Scientist: How can a small helical protein grip a surface where greasy aromatic rings lie among charged and polar side chains? That is the problem posed by this site on cytochrome c oxidase assembly factor 6 from Kazachstania.

The target sequence is: MVWIPFISSNKPEFKNNREARKQCWESRDIYFNCLNKIDVISPLDPKNKEIIKKNCHKQEIDFEDNCAKSWISYFKEKRVTDYRNDLIQKQMQQDEQNQNLLQGK

The starting binder, with 81 residues in three helices, is: QHLSREERRFRRQYRRFLKAIRKFAQDLMAELIELKAALKAGLGDKAELKEEIAELEQEIKEVLADDPEALEEFKEWLKNQ

The two are predicted to dock like this:
């Protein structure tokens, strides 16, 4: 188990792991819905920092307060990866359609 | 060249994603280890702990789906519990 961590388990007595995960995911959805409204794909791109601060600052703070840093990083990178995979799939579908039209002449 | 630059940017972002997968999975595994320890020690509600353990194991598998090597290591770890 090369990547399995040693963990010090001083969790707060009031935190239920299930509820903490639910709160994190709910705040994530609220934040990402805000990003969708302002047409921001990557919250990791420095070019978007000011528009996010102006329009989604509260949602960003709530998301970052409710989630561990590794979770925040994962969700942000996954958002970017999913968008890029969707673009690639759409391009592959368009290329297949164009090839079919040329061959169907 | 634009295609080379875009390709390097994508590969760098994807490497960050793979690292983030493992870090997130590590945090979930820390919770899993704590739940399994509590179950073994007879702490809390046994049925609820078993349900939470099953949910978290499935969540970790879903996170690791994009990193098959890490997924197999996790599955092997589960067999040795």
């Amino acid at each position: 188990m090369v990547w399995i961590p040693f963990i010090s388990s001083n969790k707060p007595e009031f935190k239920n792991n299930r509820e903490a995960r639910k709160q994190c995911w709910e705040s994530r959805d609220i934040y990402f819905n805000c990003l969708n409204k302002i047409d921001v794909i990557s919250p990791l791109d420095p070019k978007n920092k000011e528009i996010i601060k102006k329009n989604c600052h509260k949602q960003e703070i709530d998301f970052e307060d409710n989630c561990a840093k590794s979770w925040i990083s994962y969700f942000k990178e996954k958002r970017v990866t999913d968008y890029r995979n969707d673009l690639i799939q759409k391009q592959m579908q368009q290329d297949e359609q164009n090839q079919n039209l040329l061959q169907g002449k | 060249q634009h295609l080379s630059r875009e390709e390097r940017r994508f590969r760098r972002q994807y490497r960050r994603f793979l690292k983030a997968i493992r870090k997130f999975a590590q945090d979930l595994m820390a919770e899993l280890i704590e739940l399994k320890a509590a179950l073994k020690a007879g702490l809390g509600d046994k049925a609820e702990l078993k349900e939470e353990i099953a949910e978290l194991e499935q969540e970790i598998k879903e996170v690791l789906a994009d990193d098959p090597e890490a997924l197999e290591e996790f599955k092997e770890w589960l067999k040795n519990q």

Colleague: The structures and binding effects here are all computed predictions, not experimental findings. Each trial makes one change to the binder and is judged against the baseline, the best design so far.

Scientist: How does F17Y compare with the starting design in affinity?

Colleague: It is predicted to match it closely. F17, in the binder's first helix, lies against the target's Y74, E77, K78 and T81. Tyrosine keeps the ring and all those partners, and its hydroxyl brings no evident benefit.

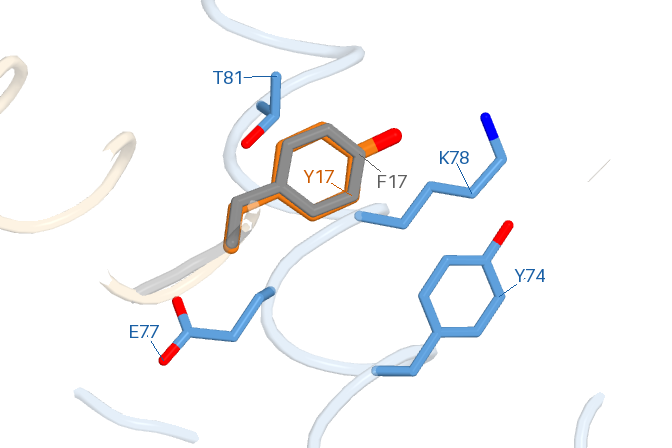
F17Y beside the target's Y74, E77, K78 and T81, with the old side chain gray, the new one orange and target residues blue. Throughout, dashed lines are the polar contacts of just the one model drawn; the text counts only contacts that most of the models share.

Scientist: Is R22L an upgrade?

Colleague: No, a large predicted downgrade. R22 in the first helix only grazes the target's W3, and leucine has no stable partner. Yet the binder shifts, separating its F10 from the target's R84 and breaking its Q13 hydrogen bonds to the target's E77. So faint an original contact does not explain that disruption.

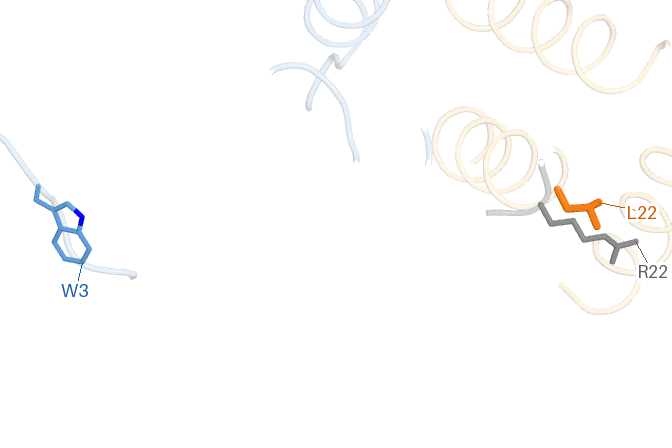
R22L near the target's W3.

Scientist: What happens to binding with I33V?

Colleague: It likely stays put in the model. This first-helix isoleucine has no lasting target contact. The smaller valine settles against the target's I7, but without a clear gain.

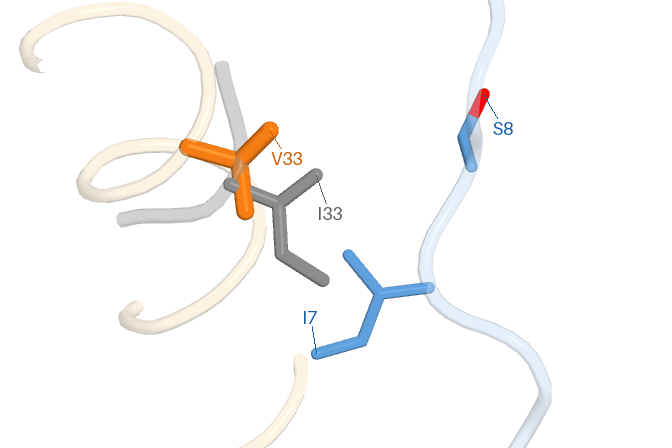
I33V near the target's I7 and S8.

Scientist: Is Q13H bad news for binding?

Colleague: Yes, very bad news in the prediction. From the first helix, Q13 hydrogen-bonds to the target's T81 and to both the backbone and side chain of E77, while resting on V80. Histidine merely brushes E77, and the binder's Y14 loses the target's T81. A rigid ring probably cannot place its polar atoms where the flexible amide does.

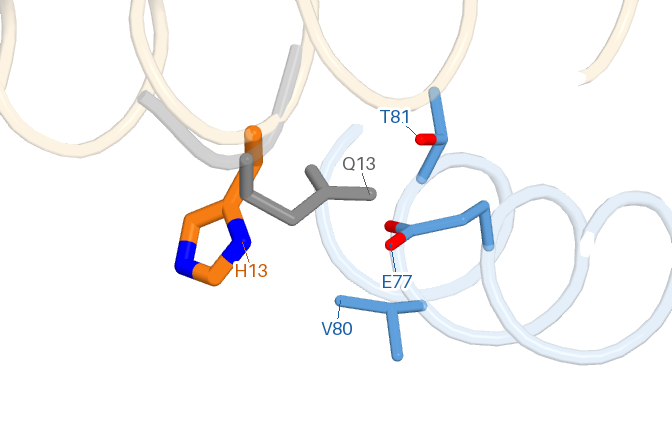
Q13H with the target's E77, V80 and T81.

Scientist: How does F17D measure up to the baseline?

Colleague: It is predicted to fall far short. The ring's packing against the target's Y74, E77, K78 and T81 gives way to no reliable binding arrangement at all. Aspartate plausibly fails to fill the space while bringing negative charge close to E77.

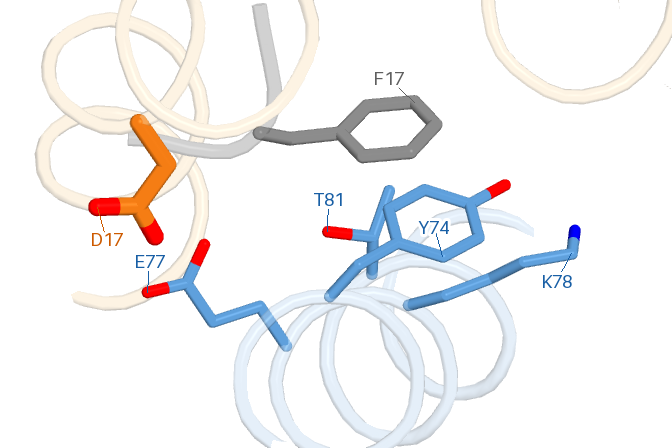
F17D with the target's Y74, E77, K78 and T81.

Scientist: Would D27V be an upgrade?

Colleague: No, a steep downgrade is predicted. D27, in the first helix, hydrogen-bonds to the target's S70. Valine touches the target's W71 instead, but its side chain cannot accept a hydrogen bond, and the greasy contact seems a poor substitute.

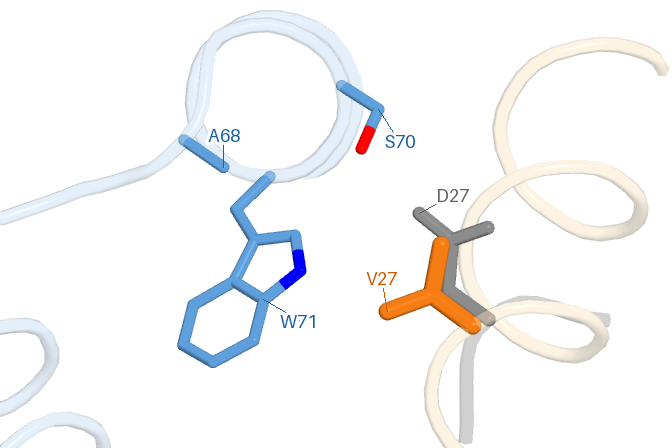
D27V with the target's A68, S70 and W71.

Scientist: What does Q13E do to binding?

Colleague: Predicted binding goes down. Glutamate forms a salt bridge with the target's R84, but gives up glutamine's contacts with E77, V80 and T81. The binder's Y14 again leaves the target's T81. Although similar in shape, glutamate lacks the amide's hydrogen-bond donor, which may be why it cannot serve beside the acidic E77.

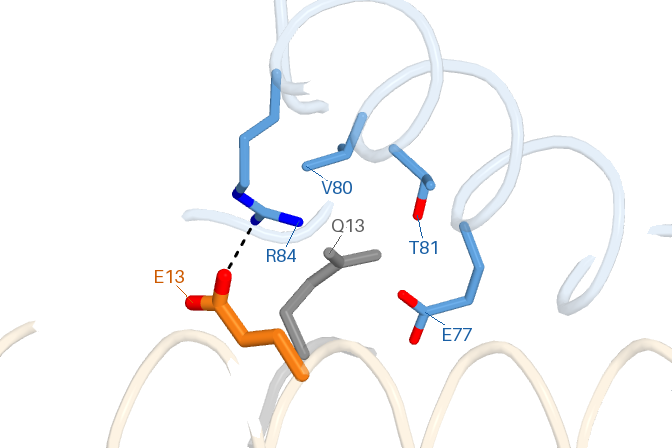
Q13E with the target's E77, V80, T81 and R84.

Scientist: Is the binder's W77L bad news?

Colleague: Neither good nor bad, by prediction. This third-helix tryptophan only skims the target's I4, so there seems little to lose when leucine makes no consistent contact.

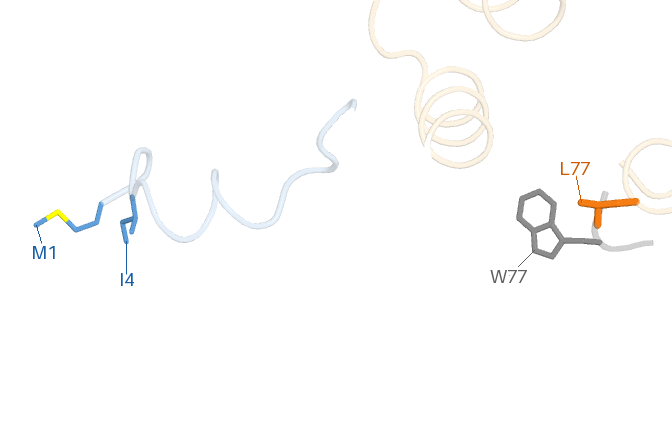
W77L near the target's M1 and I4.

Scientist: How does E59I compare in affinity?

Colleague: It is predicted to outperform the baseline. Position 59, in the second helix, rests on the target's W25 both before and after. The partner is unchanged, but a branched hydrocarbon probably suits the tryptophan ring better than a carboxylate, which is costly to shield from water. E59I is carried forward as the new baseline.

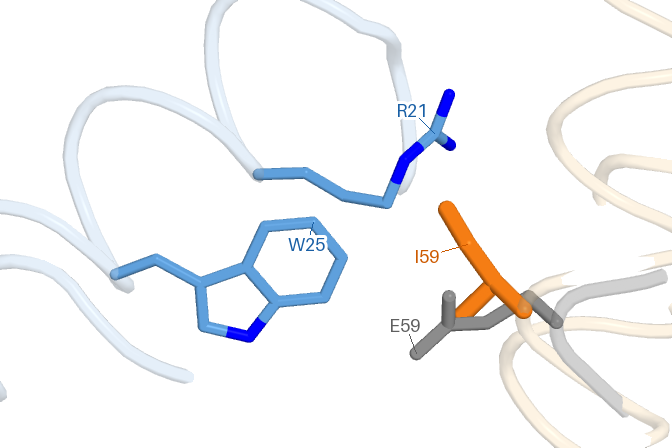
E59I with the target's R21 and W25.

Scientist: Is D27W an upgrade on that?

Colleague: No, a predicted downgrade. Tryptophan keeps this position's backbone hydrogen bond to the target's N16 and leans on its F14 and A68, but the bond to S70 disappears. Valine loses that bond too, which suggests that it is worth more than either residue's added packing.

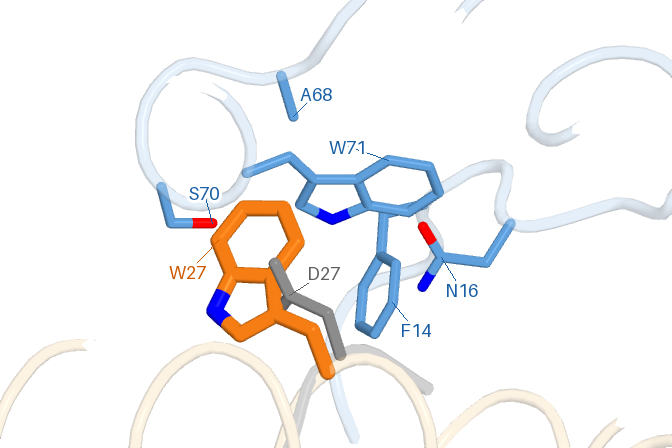
D27W with the target's F14, N16, A68 and S70.

Scientist: What happens to binding with R16Q?

Colleague: It likely goes down in the model. The first helix's R16 lies along the target's E77 and forms a salt bridge with it, whereas neutral glutamine hardly reaches it. The binder's Q13 also loses its hold on the target's E77 and V80, so the arginine may steady its neighbor's contacts.

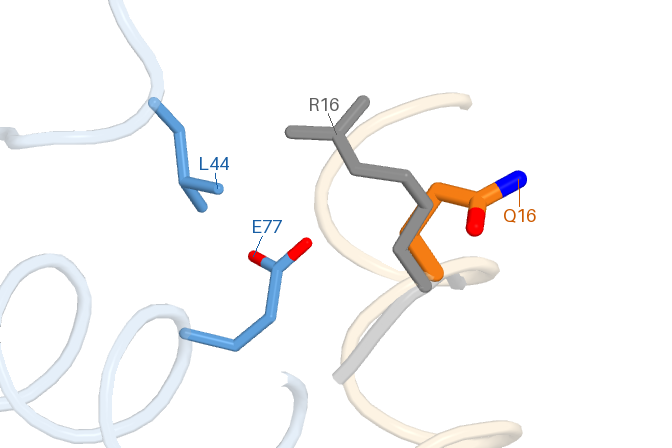
R16Q with the target's L44 and E77.

Scientist: Does F17T spell bad news?

Colleague: Yes, the predicted loss is large. Threonine hydrogen-bonds to the target's T81 but abandons the ring's broad packing. The binder's A20 gains contact with the target's E77, while its Q13 loses the bond to that residue's backbone. The binder's F10 also leaves the target's R84, and its R9 approaches that like charge. Taken with tyrosine and aspartate, this suggests position 17 needs a large ring.

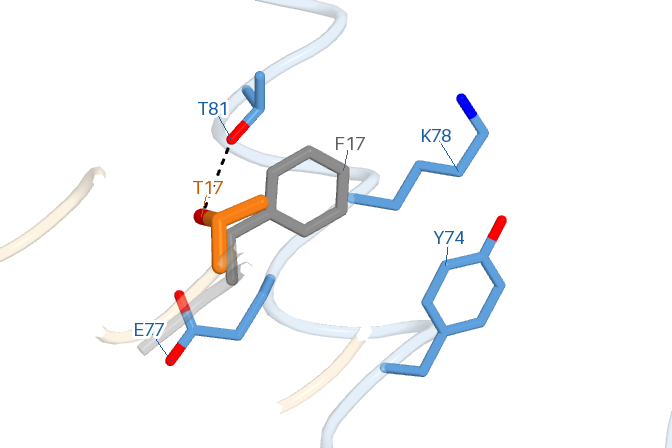
F17T with the target's Y74, E77, K78 and T81.

Scientist: Where does E31Q stand against the baseline?

Colleague: Its predicted affinity is a close match. E31 in the first helix touches the target's N16 and N17, hydrogen-bonds to the N17 backbone and forms a salt bridge with R21. Glutamine has only a hydrogen bond to R21, so the charge appears dispensable.

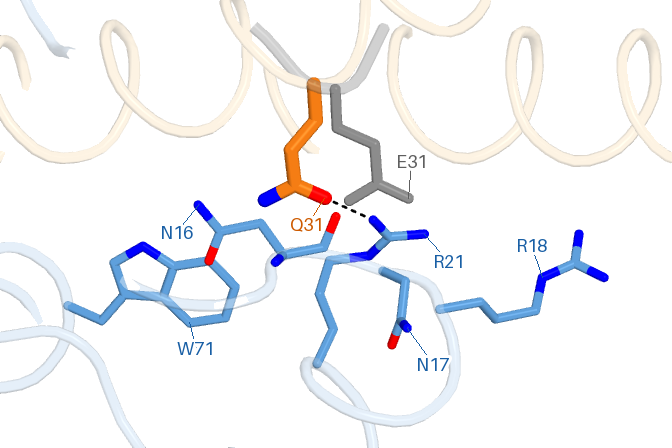
E31Q with the target's N16, N17 and R21.

Scientist: Is L64V an upgrade?

Colleague: No, more of a sidegrade in the prediction. The second helix's L64 rests on the target's W3, and the shorter valine loses that contact. Other binder residues also surround W3, which may cushion the loss.

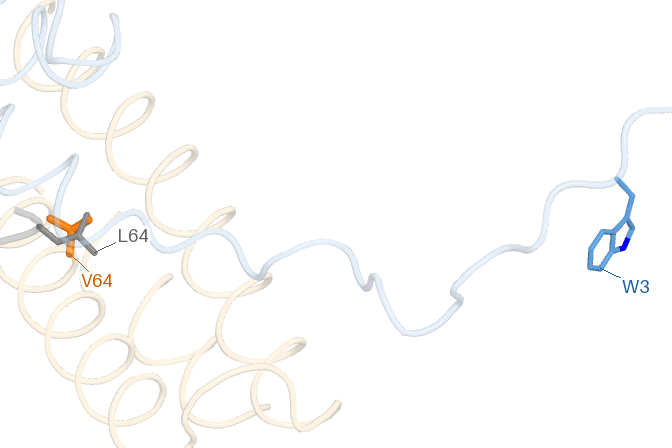
L64V near the target's W3.

Scientist: What becomes of binding with Q26K?

Colleague: It is expected to stay put. In this baseline, the first helix's Q26 only lightly touches the target's W3 and I7. Lysine finds no regular partner, so little changes at the interface.

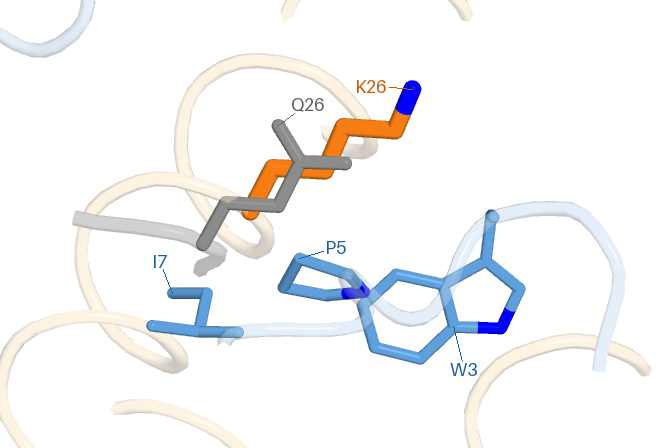
Q26K near the target's W3, P5 and I7.

Scientist: Is E31N bad news?

Colleague: The prediction is neither good nor bad. Asparagine replaces the salt bridge to the target's R21 with a hydrogen bond. It still touches the target's N16, and bonds to that backbone rather than N17's. Like glutamine, it suggests that a neutral polar group is enough here.

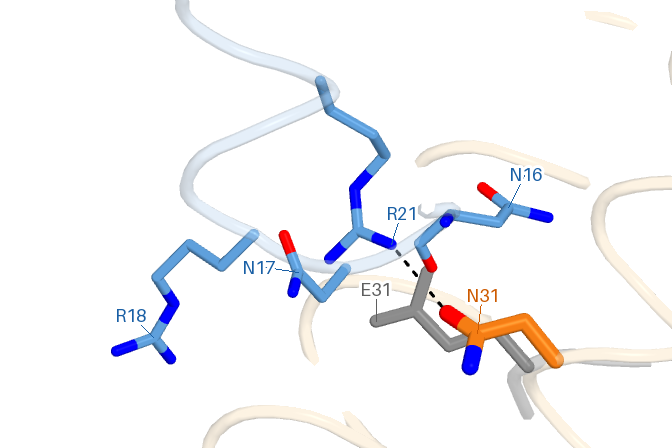
E31N with the target's N16, N17 and R21.

Scientist: How does F24A compare with the baseline?

Colleague: It is predicted to be about level. F24, in the first helix, sits against the target's aromatic W71, Y74 and F75, and alanine retains only Y74. However, the binder's I59 now reaches the target's R21, and its V63 reaches the target's W71. Those second-helix contacts may offset the missing ring.

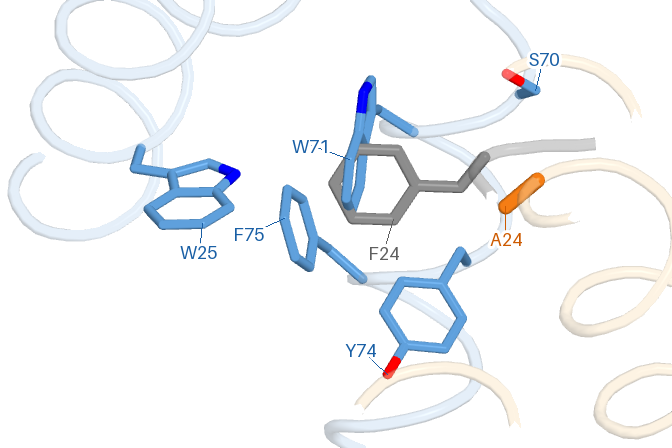
F24A with the target's W71, Y74 and F75.

Scientist: Does F10Y count as an upgrade?

Colleague: No, a predicted sidegrade. Either ring lies against the target's R84 from this spot in the first helix. Aromatic faces pair well with arginine, and the hydroxyl adds no new partner.

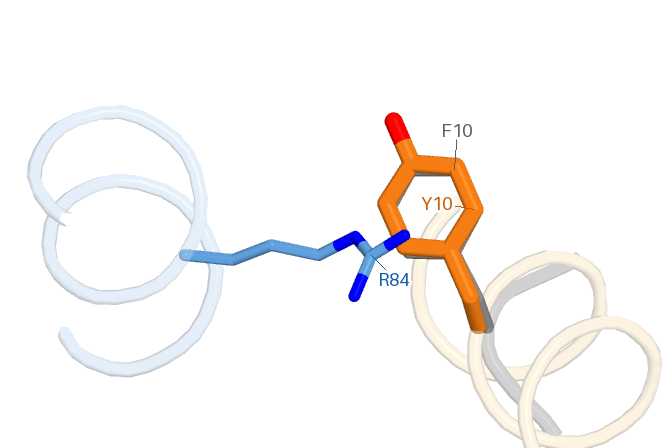
F10Y beside the target's R84.

Scientist: What happens to binding with F24L?

Colleague: It likely goes up, according to the model. Leucine keeps the target's W71 and Y74 and exchanges F75 for S70. The binder's L28 gains the target's N16 and its I59 gains the target's R21 and W71, although its E31 loses the salt bridge to R21. Leucine may leave the second helix room to close in, as alanine seems to, while filling more of the space itself. F24L is carried forward.

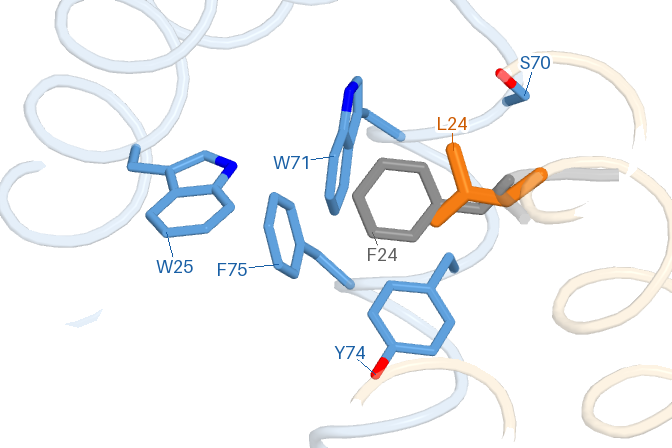
F24L with the target's W25, S70, W71, Y74 and F75.

Scientist: Which design is best overall?

Colleague: The one with F24L/E59I. It is predicted to bind far better than the start, and its interface is modelled with confidence.

Its sequence is: QHLSREERRFRRQYRRFLKAIRKLAQDLMAELIELKAALKAGLGDKAELKEEIAELEQIIKEVLADDPEALEEFKEWLKNQ

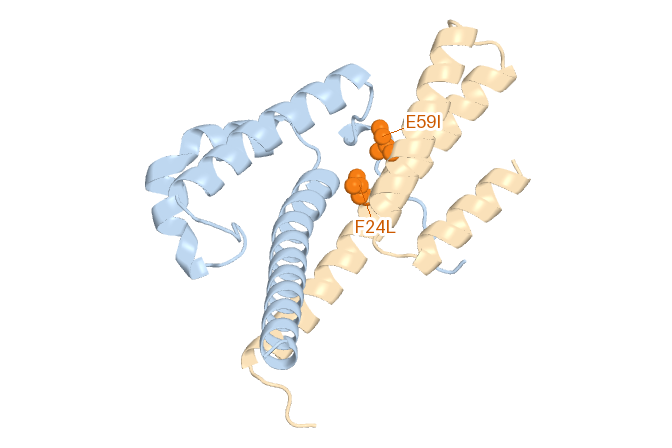
The final complex, with the target pale blue, the binder pale orange and the F24L/E59I side chains as orange spheres.

Scientist: So what does this target want from a binder?

Colleague: The predictions favor a first helix that combines packing with well-placed polar groups. They want an aromatic ring at binder position 17, against the target's Y74, E77, K78 and T81. They favor glutamine at 13 for hydrogen bonds to the target's E77 and T81, arginine at 16 for the charge of the target's E77, and aspartate at 27 for the target's S70.

Around the target's W25, W71 and Y74, they favor medium-sized hydrocarbons, with leucine at binder position 24 and isoleucine at 59. Binder positions 10, 26, 31, 33, 64 and 77 tolerate the replacements tried, though none brings a clear gain.

The predictions argue against small polar residues at binder position 17, histidine or glutamate at 13, a neutral amide at 16, and trading the hydrogen bond at 27 for greasy contact. They also favor keeping the binder's R22 over leucine, even though its direct contact with the target is modest.